The target is a DUF3263 domain-containing protein from an unclassified Rhodococcus.

Target sequence: MLLKSDRAILDFALKWLPWGGGSDEDIMVGFGLSAVQFYSRLQAFLDSGARPQDLNETNVVELYRLCNSHLAQVRRLRK

Starting nanobody, numbered sequentially like the target: DVQLVESGGGLVQAGGSLGLSCAASGTTISTADMGWYRQAPGKQREMVATSLSNGRTVYADSAKGRFTISRDNAKNTVYLQMNSLKPEDTAVYYCNYAVEGRGGRYEDYWGQGTQVTVSS

Predicted complex (target, then binder):
């Protein structure tokens, strides 16, 4: 069973996946989360193993890549 | 240039096991996503298993509980252990190497494929 906020995070990420994710501004406006908080939560959701019916395995790989890209970019910028 | 060479394919009876290997050269796999895909005649190529560079793994539903992807970074090699094989697993199995390129897009590289045939 998905939490309402996890469902919304997943839906947003899937919607914007073809374009490399939503903007940091849209994430803050829509969720009250920084990019780090958003992608960390998405990654944790994927790690839980929950797989709602609209989430196929190819999308799981792509979502993990999206999370890794955005989280790794933040780490590089802090240097 | 990246080269991927699969081995270990062959003919096996239903219920049997088979181990595939993919040796990479011209690059190191330690920072890459590595995967196994398969394509049966008349079907689209499909993901079977992915080992992400951050240590996470993803399996297709058809592979869960039966197949295991692993890697040996020192040997620059990725493996697919296939157990409880079924005739529907018959396909050419391809090794995939993927890295994030410029602009955040992933660039895929493929091996030549190895035939797996599961007889009933």
């Amino acid at each position: 069973m998905l939490l309402k906020s996890d469902r919304a995070i997943l839906d947003f990420a899937l919607k914007w996946l073809p374009w490399g994710g939503g903007s940091d501004e849209d994430i803050m406006v829509g969720f009250g989360l920084s990019a780090v908080q958003f992608y960390s939560r998405l990654q944790a959701f994927l790690d839980s193993g929950a797989r709602p019916q609209d989430l196929n395995e190819t999308n799981v790989v792509e979502l993990y890549r999206l999370c890794n890209s955005h989280l790794a970019q933040v780490r590089r910028l802090r240097k | 240039d990246v080269q991927l060479v699969e081995s270990g394919g062959g003919l096996v009876q239903a219920g049997g096991s088979l181990g595939l290997s993919c040796a990479a050269s011209g690059t190191t796999i330690s920072t890459a996503d590595m995967g196994w895909y398969r394509q049966a005649p008349g079907k689209q190529r499909e993901m079977v298993a992915t080992s992400l560079s951050n240590g996470r793994t993803v399996y297709a539903d058809s592979a869960k509980g039966r197949f295991t992807i692993s890697r040996d970074n020192a040997k620059n090699t990725v493996y697919l252990q296939m157990n409880s094989l079924k005739p529907e697993d018959t396909a050419v199995y391809y090794c995939n190497y993927a890295v994030e390129g410029r602009g955040g897009r992933y660039e895929d590289y493929w091996g030549q494929g190895t035939q797996v045939t599961v007889s009933s």

All structures and binding effects described here, however plausible, are computed rather than measured.

## Mutant 1: R56→Y

The starting design is the first reference. Its R56, in CDR2, forms a salt bridge with target D47, hydrogen-bonds to Q43 and lies against Y64. With R56→Y, the mutant comes out behind in the prediction.

Tyrosine still reaches Y64 and hydrogen-bonds to D47, while binder Y106 gains a bond to target N68. Losing the charge pair and the Q43 bond probably outweighs these.

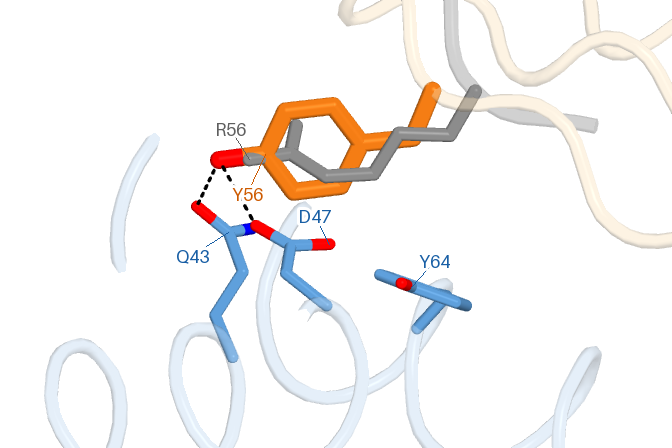
R56→Y near Q43, D47 and Y64, with the old side chain gray, the new one orange and target residues blue. Throughout, dashed lines are the polar contacts of just the one model drawn; the description keeps to bonds found in a majority of the models.

## Mutant 2: D33→Y + T50→W

D33 in CDR1 pairs with target R65, and T50 in CDR2 rests against target V61. Making both aromatic puts the mutant far behind in the prediction.

No reliable binding arrangement emerges. The large rings may crowd the interface, but neither can be blamed individually.

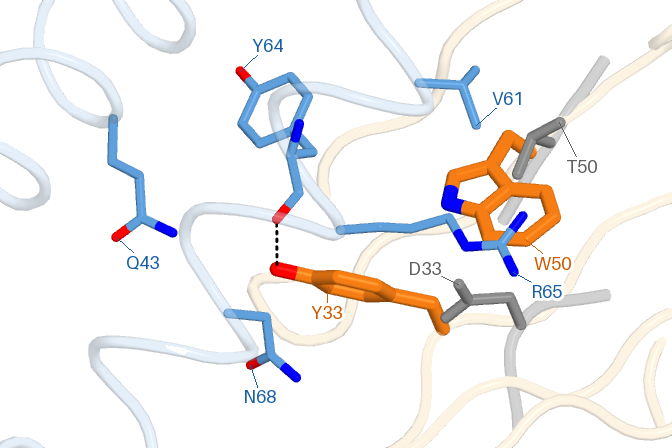
D33→Y + T50→W, with target V61, Y64 and R65.

## Mutant 3: T31→D + N54→P + R56→Y + E100→S

T31 in CDR1 has no lasting contact, while N54 in CDR2 grazes target Q43 and N68. R56 holds target D47, and E100 in CDR3 hydrogen-bonds to target S69. In the prediction, this combination comes out far behind.

Its placement is uncertain. R56→Y is already costly alone, and proline may also strain the loop.

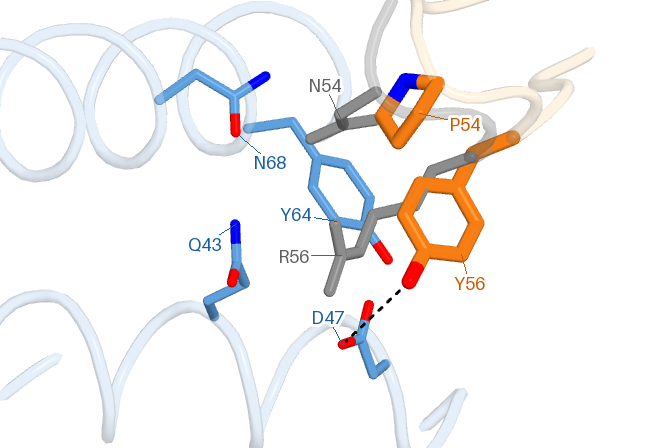
R56→Y and N54→P beside target Q43, D47, Y64 and N68.

## Mutant 4: R56→Y + V99→L + E100→G + G103→P

Here the binder's R56 and E100, which bond to target D47 and S69, change along with V99 and G103, CDR3 residues without stable contacts. The prediction leaves the mutant well behind.

Again there is no dependable model of the complex. Adding glycine and proline could reshape CDR3, compounding the loss of arginine.

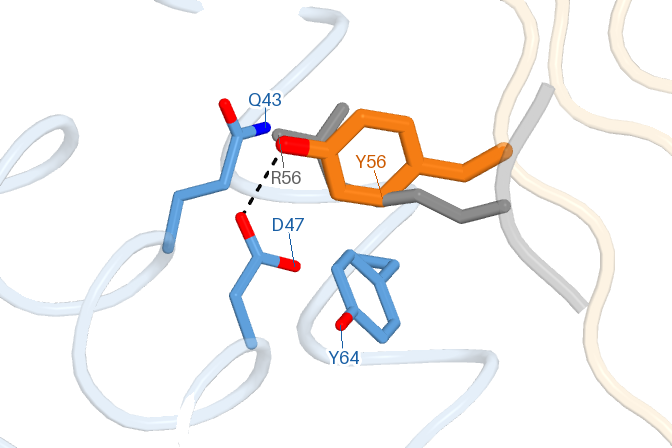
R56→Y among target Q43, D47 and Y64.

## Mutant 5: N54→L

Binder N54 only brushes target Q43 and N68. N54→L comes out about level in the prediction, so the reference stays.

Leucine settles against N68, but that nonpolar contact with a polar side chain apparently adds little.

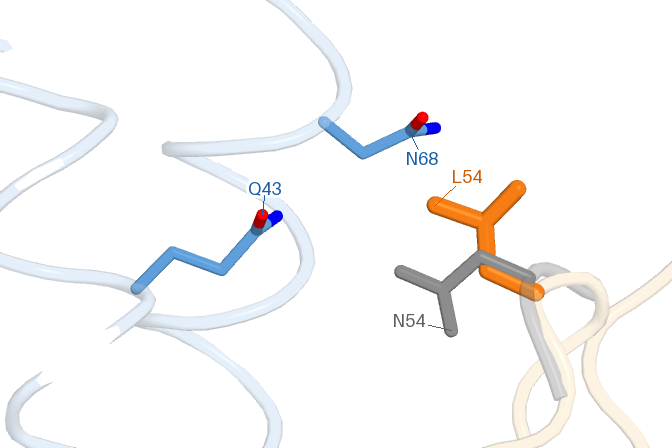
N54→L next to target Q43 and N68.

## Mutant 6: Y106→Q

The ring of Y106, in CDR3, lies along target R65. After Y106→Q the prediction is essentially unchanged, and the edit is not kept.

Glutamine maintains that contact and hydrogen-bonds to R65, while binder N54 bonds to target N68. These polar contacts may compensate for the missing ring.

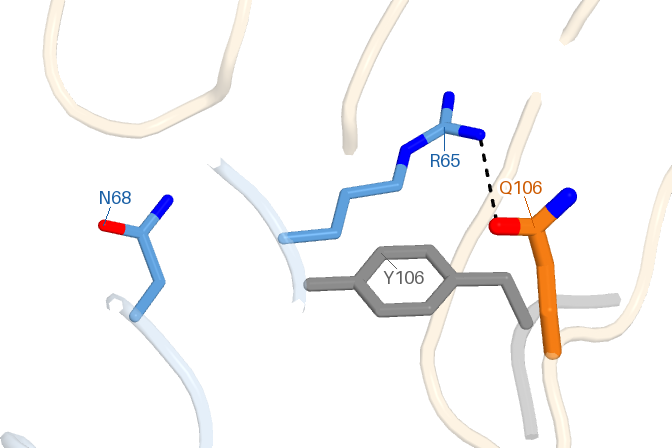
Y106→Q with target R65 and N68.

## Mutant 7: T50→Q + Y59→V

In CDR2, T50 touches target V61, and Y59 skims target E57. Together, the edits come out far behind in the prediction.

The binder cannot be placed reliably. Both substitutes tried at position 50 are larger than threonine, hinting at limited room, though neither is tested alone.

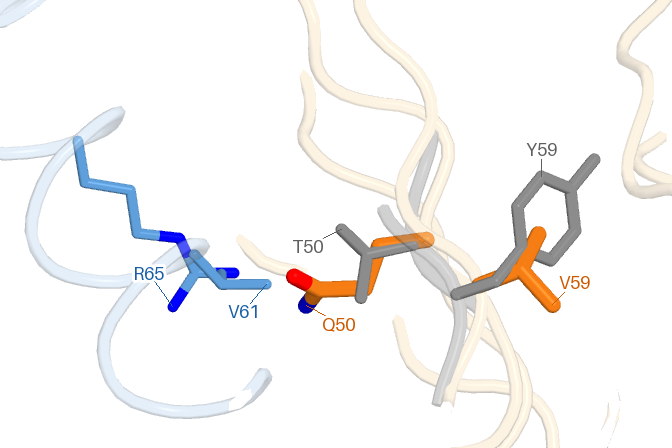
T50→Q + Y59→V laid onto the earlier design's pose, with target V61 and R65.

## Mutant 8: G104→H

G104 in CDR3 has no side chain and no consistent target contact. G104→H comes out ahead in the prediction and becomes the reference.

Histidine nestles against target G20, S69, H70 and Q73, hydrogen-bonding to S69 and Q73. Elsewhere, binder D108 pairs with target R65 and binder N54 bonds to N68, though R56 sits less snugly against D47. A ring with polar atoms likely suits this previously unused polar patch.

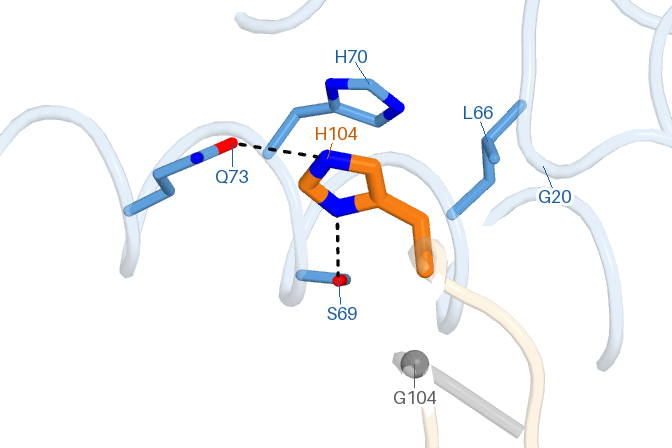
G104→H among target G20, S69, H70 and Q73.

## Mutant 9: V58→F + N96→G + G103→S + Y106→W

V58 in CDR2 sits against target V60, V61 and Y64. In CDR3, N96 grazes target R65, G103 grazes W19 and G20, and Y106 leans on R65. This mutant falls far behind in the prediction.

The binder shifts. Its F58 misses V60, G96 has no stable contact, S103 just skims W19, and W106 touches E62 and R65. Despite new bonds to target N68, binder M47 leaves E57 and H104 leaves G20. The bulkier rings may force the move.

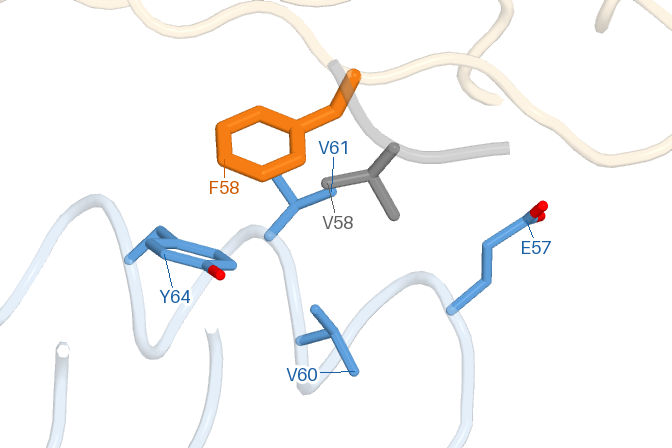
V58→F against target E57, V60, V61 and Y64.

## Mutant 10: R56→Y + E100→G + G103→R + H104→G

Binder R56 pairs with target D47, E100 bonds to S69, G103 lightly touches W19 and G20, and H104 bonds to S69 and Q73. Replacing them all lands the mutant far behind in the prediction.

No trustworthy complex results, plausibly because CDR2 and CDR3 lose anchors at once.

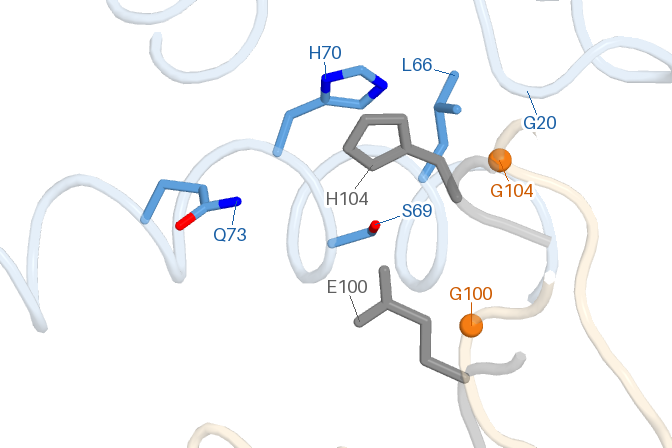
H104→G and E100→G near target G20, S69, H70 and Q73.

## Mutant 11: S30→R + N54→S + E100→L + H104→Y

S30 in CDR1 has no regular partner. Binder N54 bonds to target N68, E100 to S69, and H104 to S69 and Q73. The prediction puts this set ahead, making it the new reference.

R30 and S54 make no lasting contact. L100 covers target N68 and S69, while Y104 stretches along A72, Q73 and R76, with a backbone hydrogen bond to S69. Binder K64 also meets target E57, and Y106 bonds to N68. Broader coverage of the helix may explain the gain, but no edit is isolated.

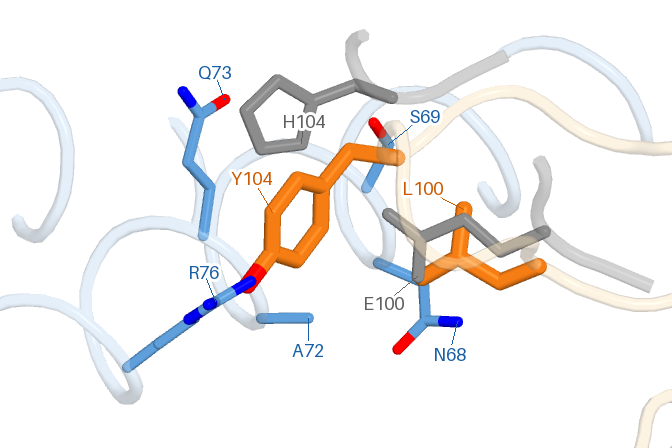
H104→Y and E100→L with target N68, S69, A72, Q73 and R76, the old binder laid onto the new pose.

## Mutant 12: R56→N + Y104→D

Binder R56 spans target Q43, D47 and Y64, while Y104 lies over A72, Q73 and R76. The pair comes out behind in the prediction.

N56 hydrogen-bonds to D47 and Y64 but cannot form a salt bridge. D104 makes one with R76 and retains the S69, A72 and Q73 contacts. That new charge pair seems insufficient to replace the arginine and the ring.

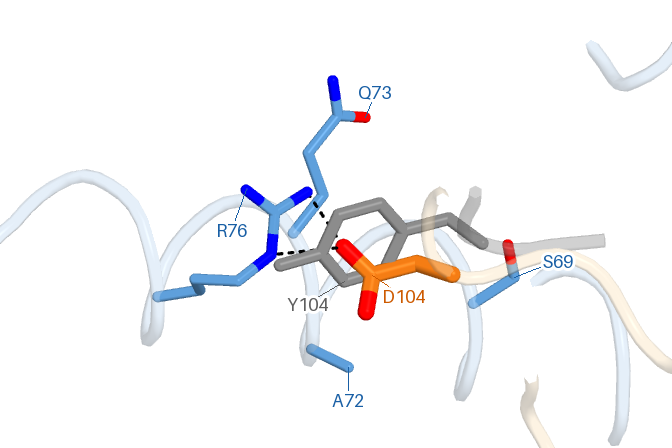
Y104→D beside target S69, A72, Q73 and R76.

## Mutant 13: D33→E + Y106→F

Binder D33 pairs with target R65, and Y106 touches R65 and bonds to N68. In the prediction, these conservative edits finish behind the reference.

E33 keeps the salt bridge, and F106 touches R65 and N68 but lacks the bonding hydroxyl. Binder R56 and V58 also slip off target Y64. That loosening may matter more, since the starting design manages without the Y106 bond.

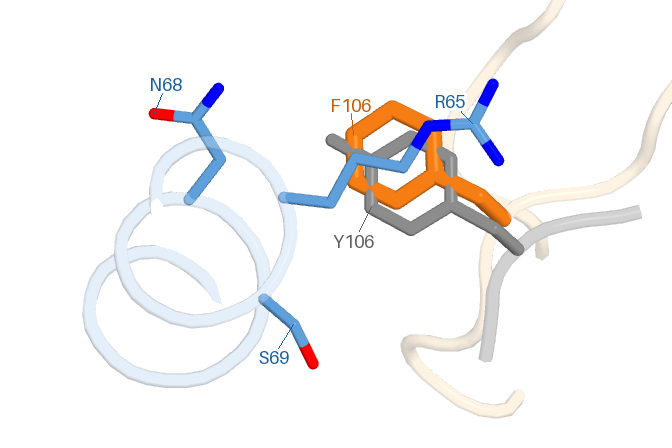
Y106→F with target R65, N68 and S69.

## Mutant 14: L52→F + G103→S

L52 in CDR2 rests on target Y64, while binder G103 now has no consistent contact. The mutant comes out ahead in the prediction, and both edits enter the reference.

F52 reaches V61 as well as Y64, and S103 stays off the target. Binder M47 gains contact with V61 and Y106 fits closer to N68, although D33 loses its salt bridge to R65. Fuller hydrophobic packing is a likely reason, but serine could contribute through loop shape.

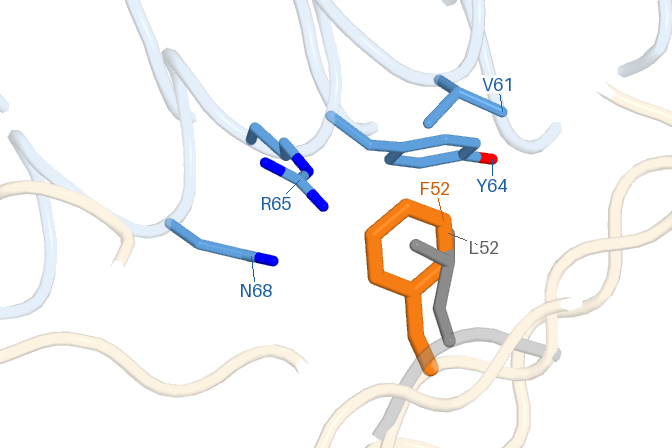
L52→F near target V61, Y64, R65 and N68.

## Mutant 15: R56→F

Binder R56 still engages target Q43, D47 and Y64. On its own, R56→F drops the design far behind in the prediction.

Phenylalanine retains only Y64, and binder V58 loses hold of that residue. With neither charge nor hydrogen-bonding groups, the ring probably has little to offer D47 and Q43.

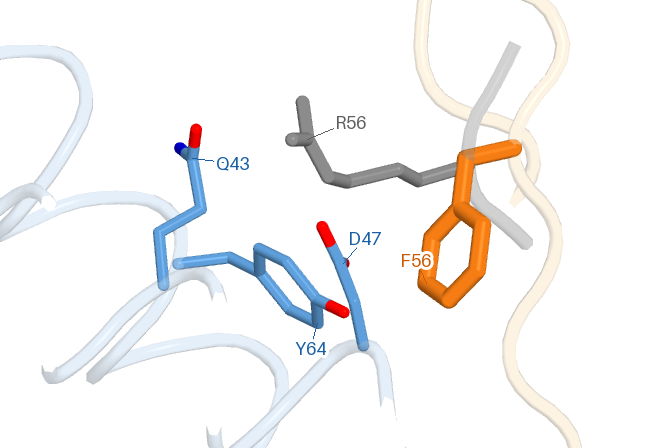
R56→F among target Q43, D47 and Y64.

## Mutant 16: R56→H + V58→L

Binder R56 bridges to target D47, and nearby V58 fits against E57, V60, V61 and Y64. The prediction has this pair coming out far behind.

H56 touches and bonds to Y64 alone, and L58 keeps only V60. Binder K64 loses its salt bridge to target E57, despite new contacts there from A60 and D61 and a bond from N96 to target R65. Histidine is probably too short and too weakly charged, and leucine may fit poorly.

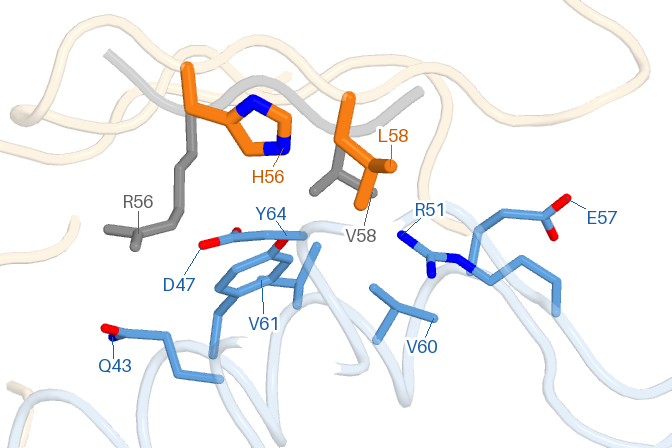
R56→H + V58→L, with target D47, E57, V60, V61 and Y64.

## What the target wants

The best design is mutant 14, far ahead of the start in the prediction. It carries S30→R + L52→F + N54→S + E100→L + G103→S + G104→Y.

Final sequence: DVQLVESGGGLVQAGGSLGLSCAASGTTIRTADMGWYRQAPGKQREMVATSFSSGRTVYADSAKGRFTISRDNAKNTVYLQMNSLKPEDTAVYYCNYAVLGRSYRYEDYWGQGTQVTVSS

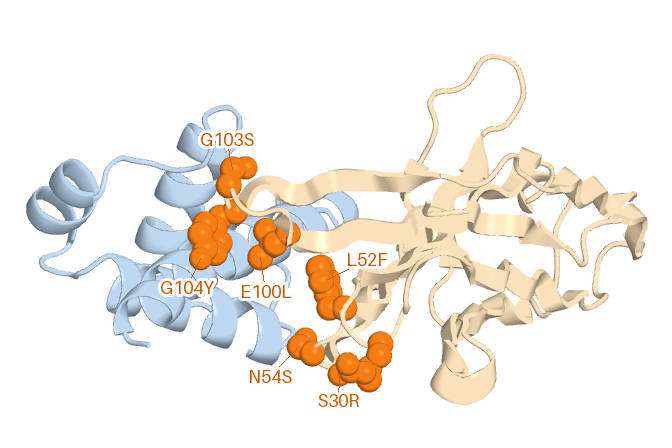
The final complex, with the target pale blue, the binder pale orange and side chains that differ from the start as orange spheres.

The predictions favor a long, positive side chain at binder position 56, reaching target D47 and Q43 beside Y64. Every mutant lacking that arginine falls behind. Around target V60, V61 and Y64, they favor close, largely nonpolar packing from binder M47, T50, F52 and V58.

Farther along that helix, the predictions favor a ring with a polar group at binder position 104, with tyrosine covering target A72, Q73 and R76. Binder L100 and Y106 cover target R65, N68 and S69, though glutamine does about as well at 106 in the starting design. Binder K64 and D108 supply opposite charges for target E57 and R65, while the D33 salt bridge appears dispensable.

Above all, the predictions argue against replacing R56. They also discourage larger side chains at binder positions 50 and 58 and new prolines in the loops, though those edits appear only in combinations.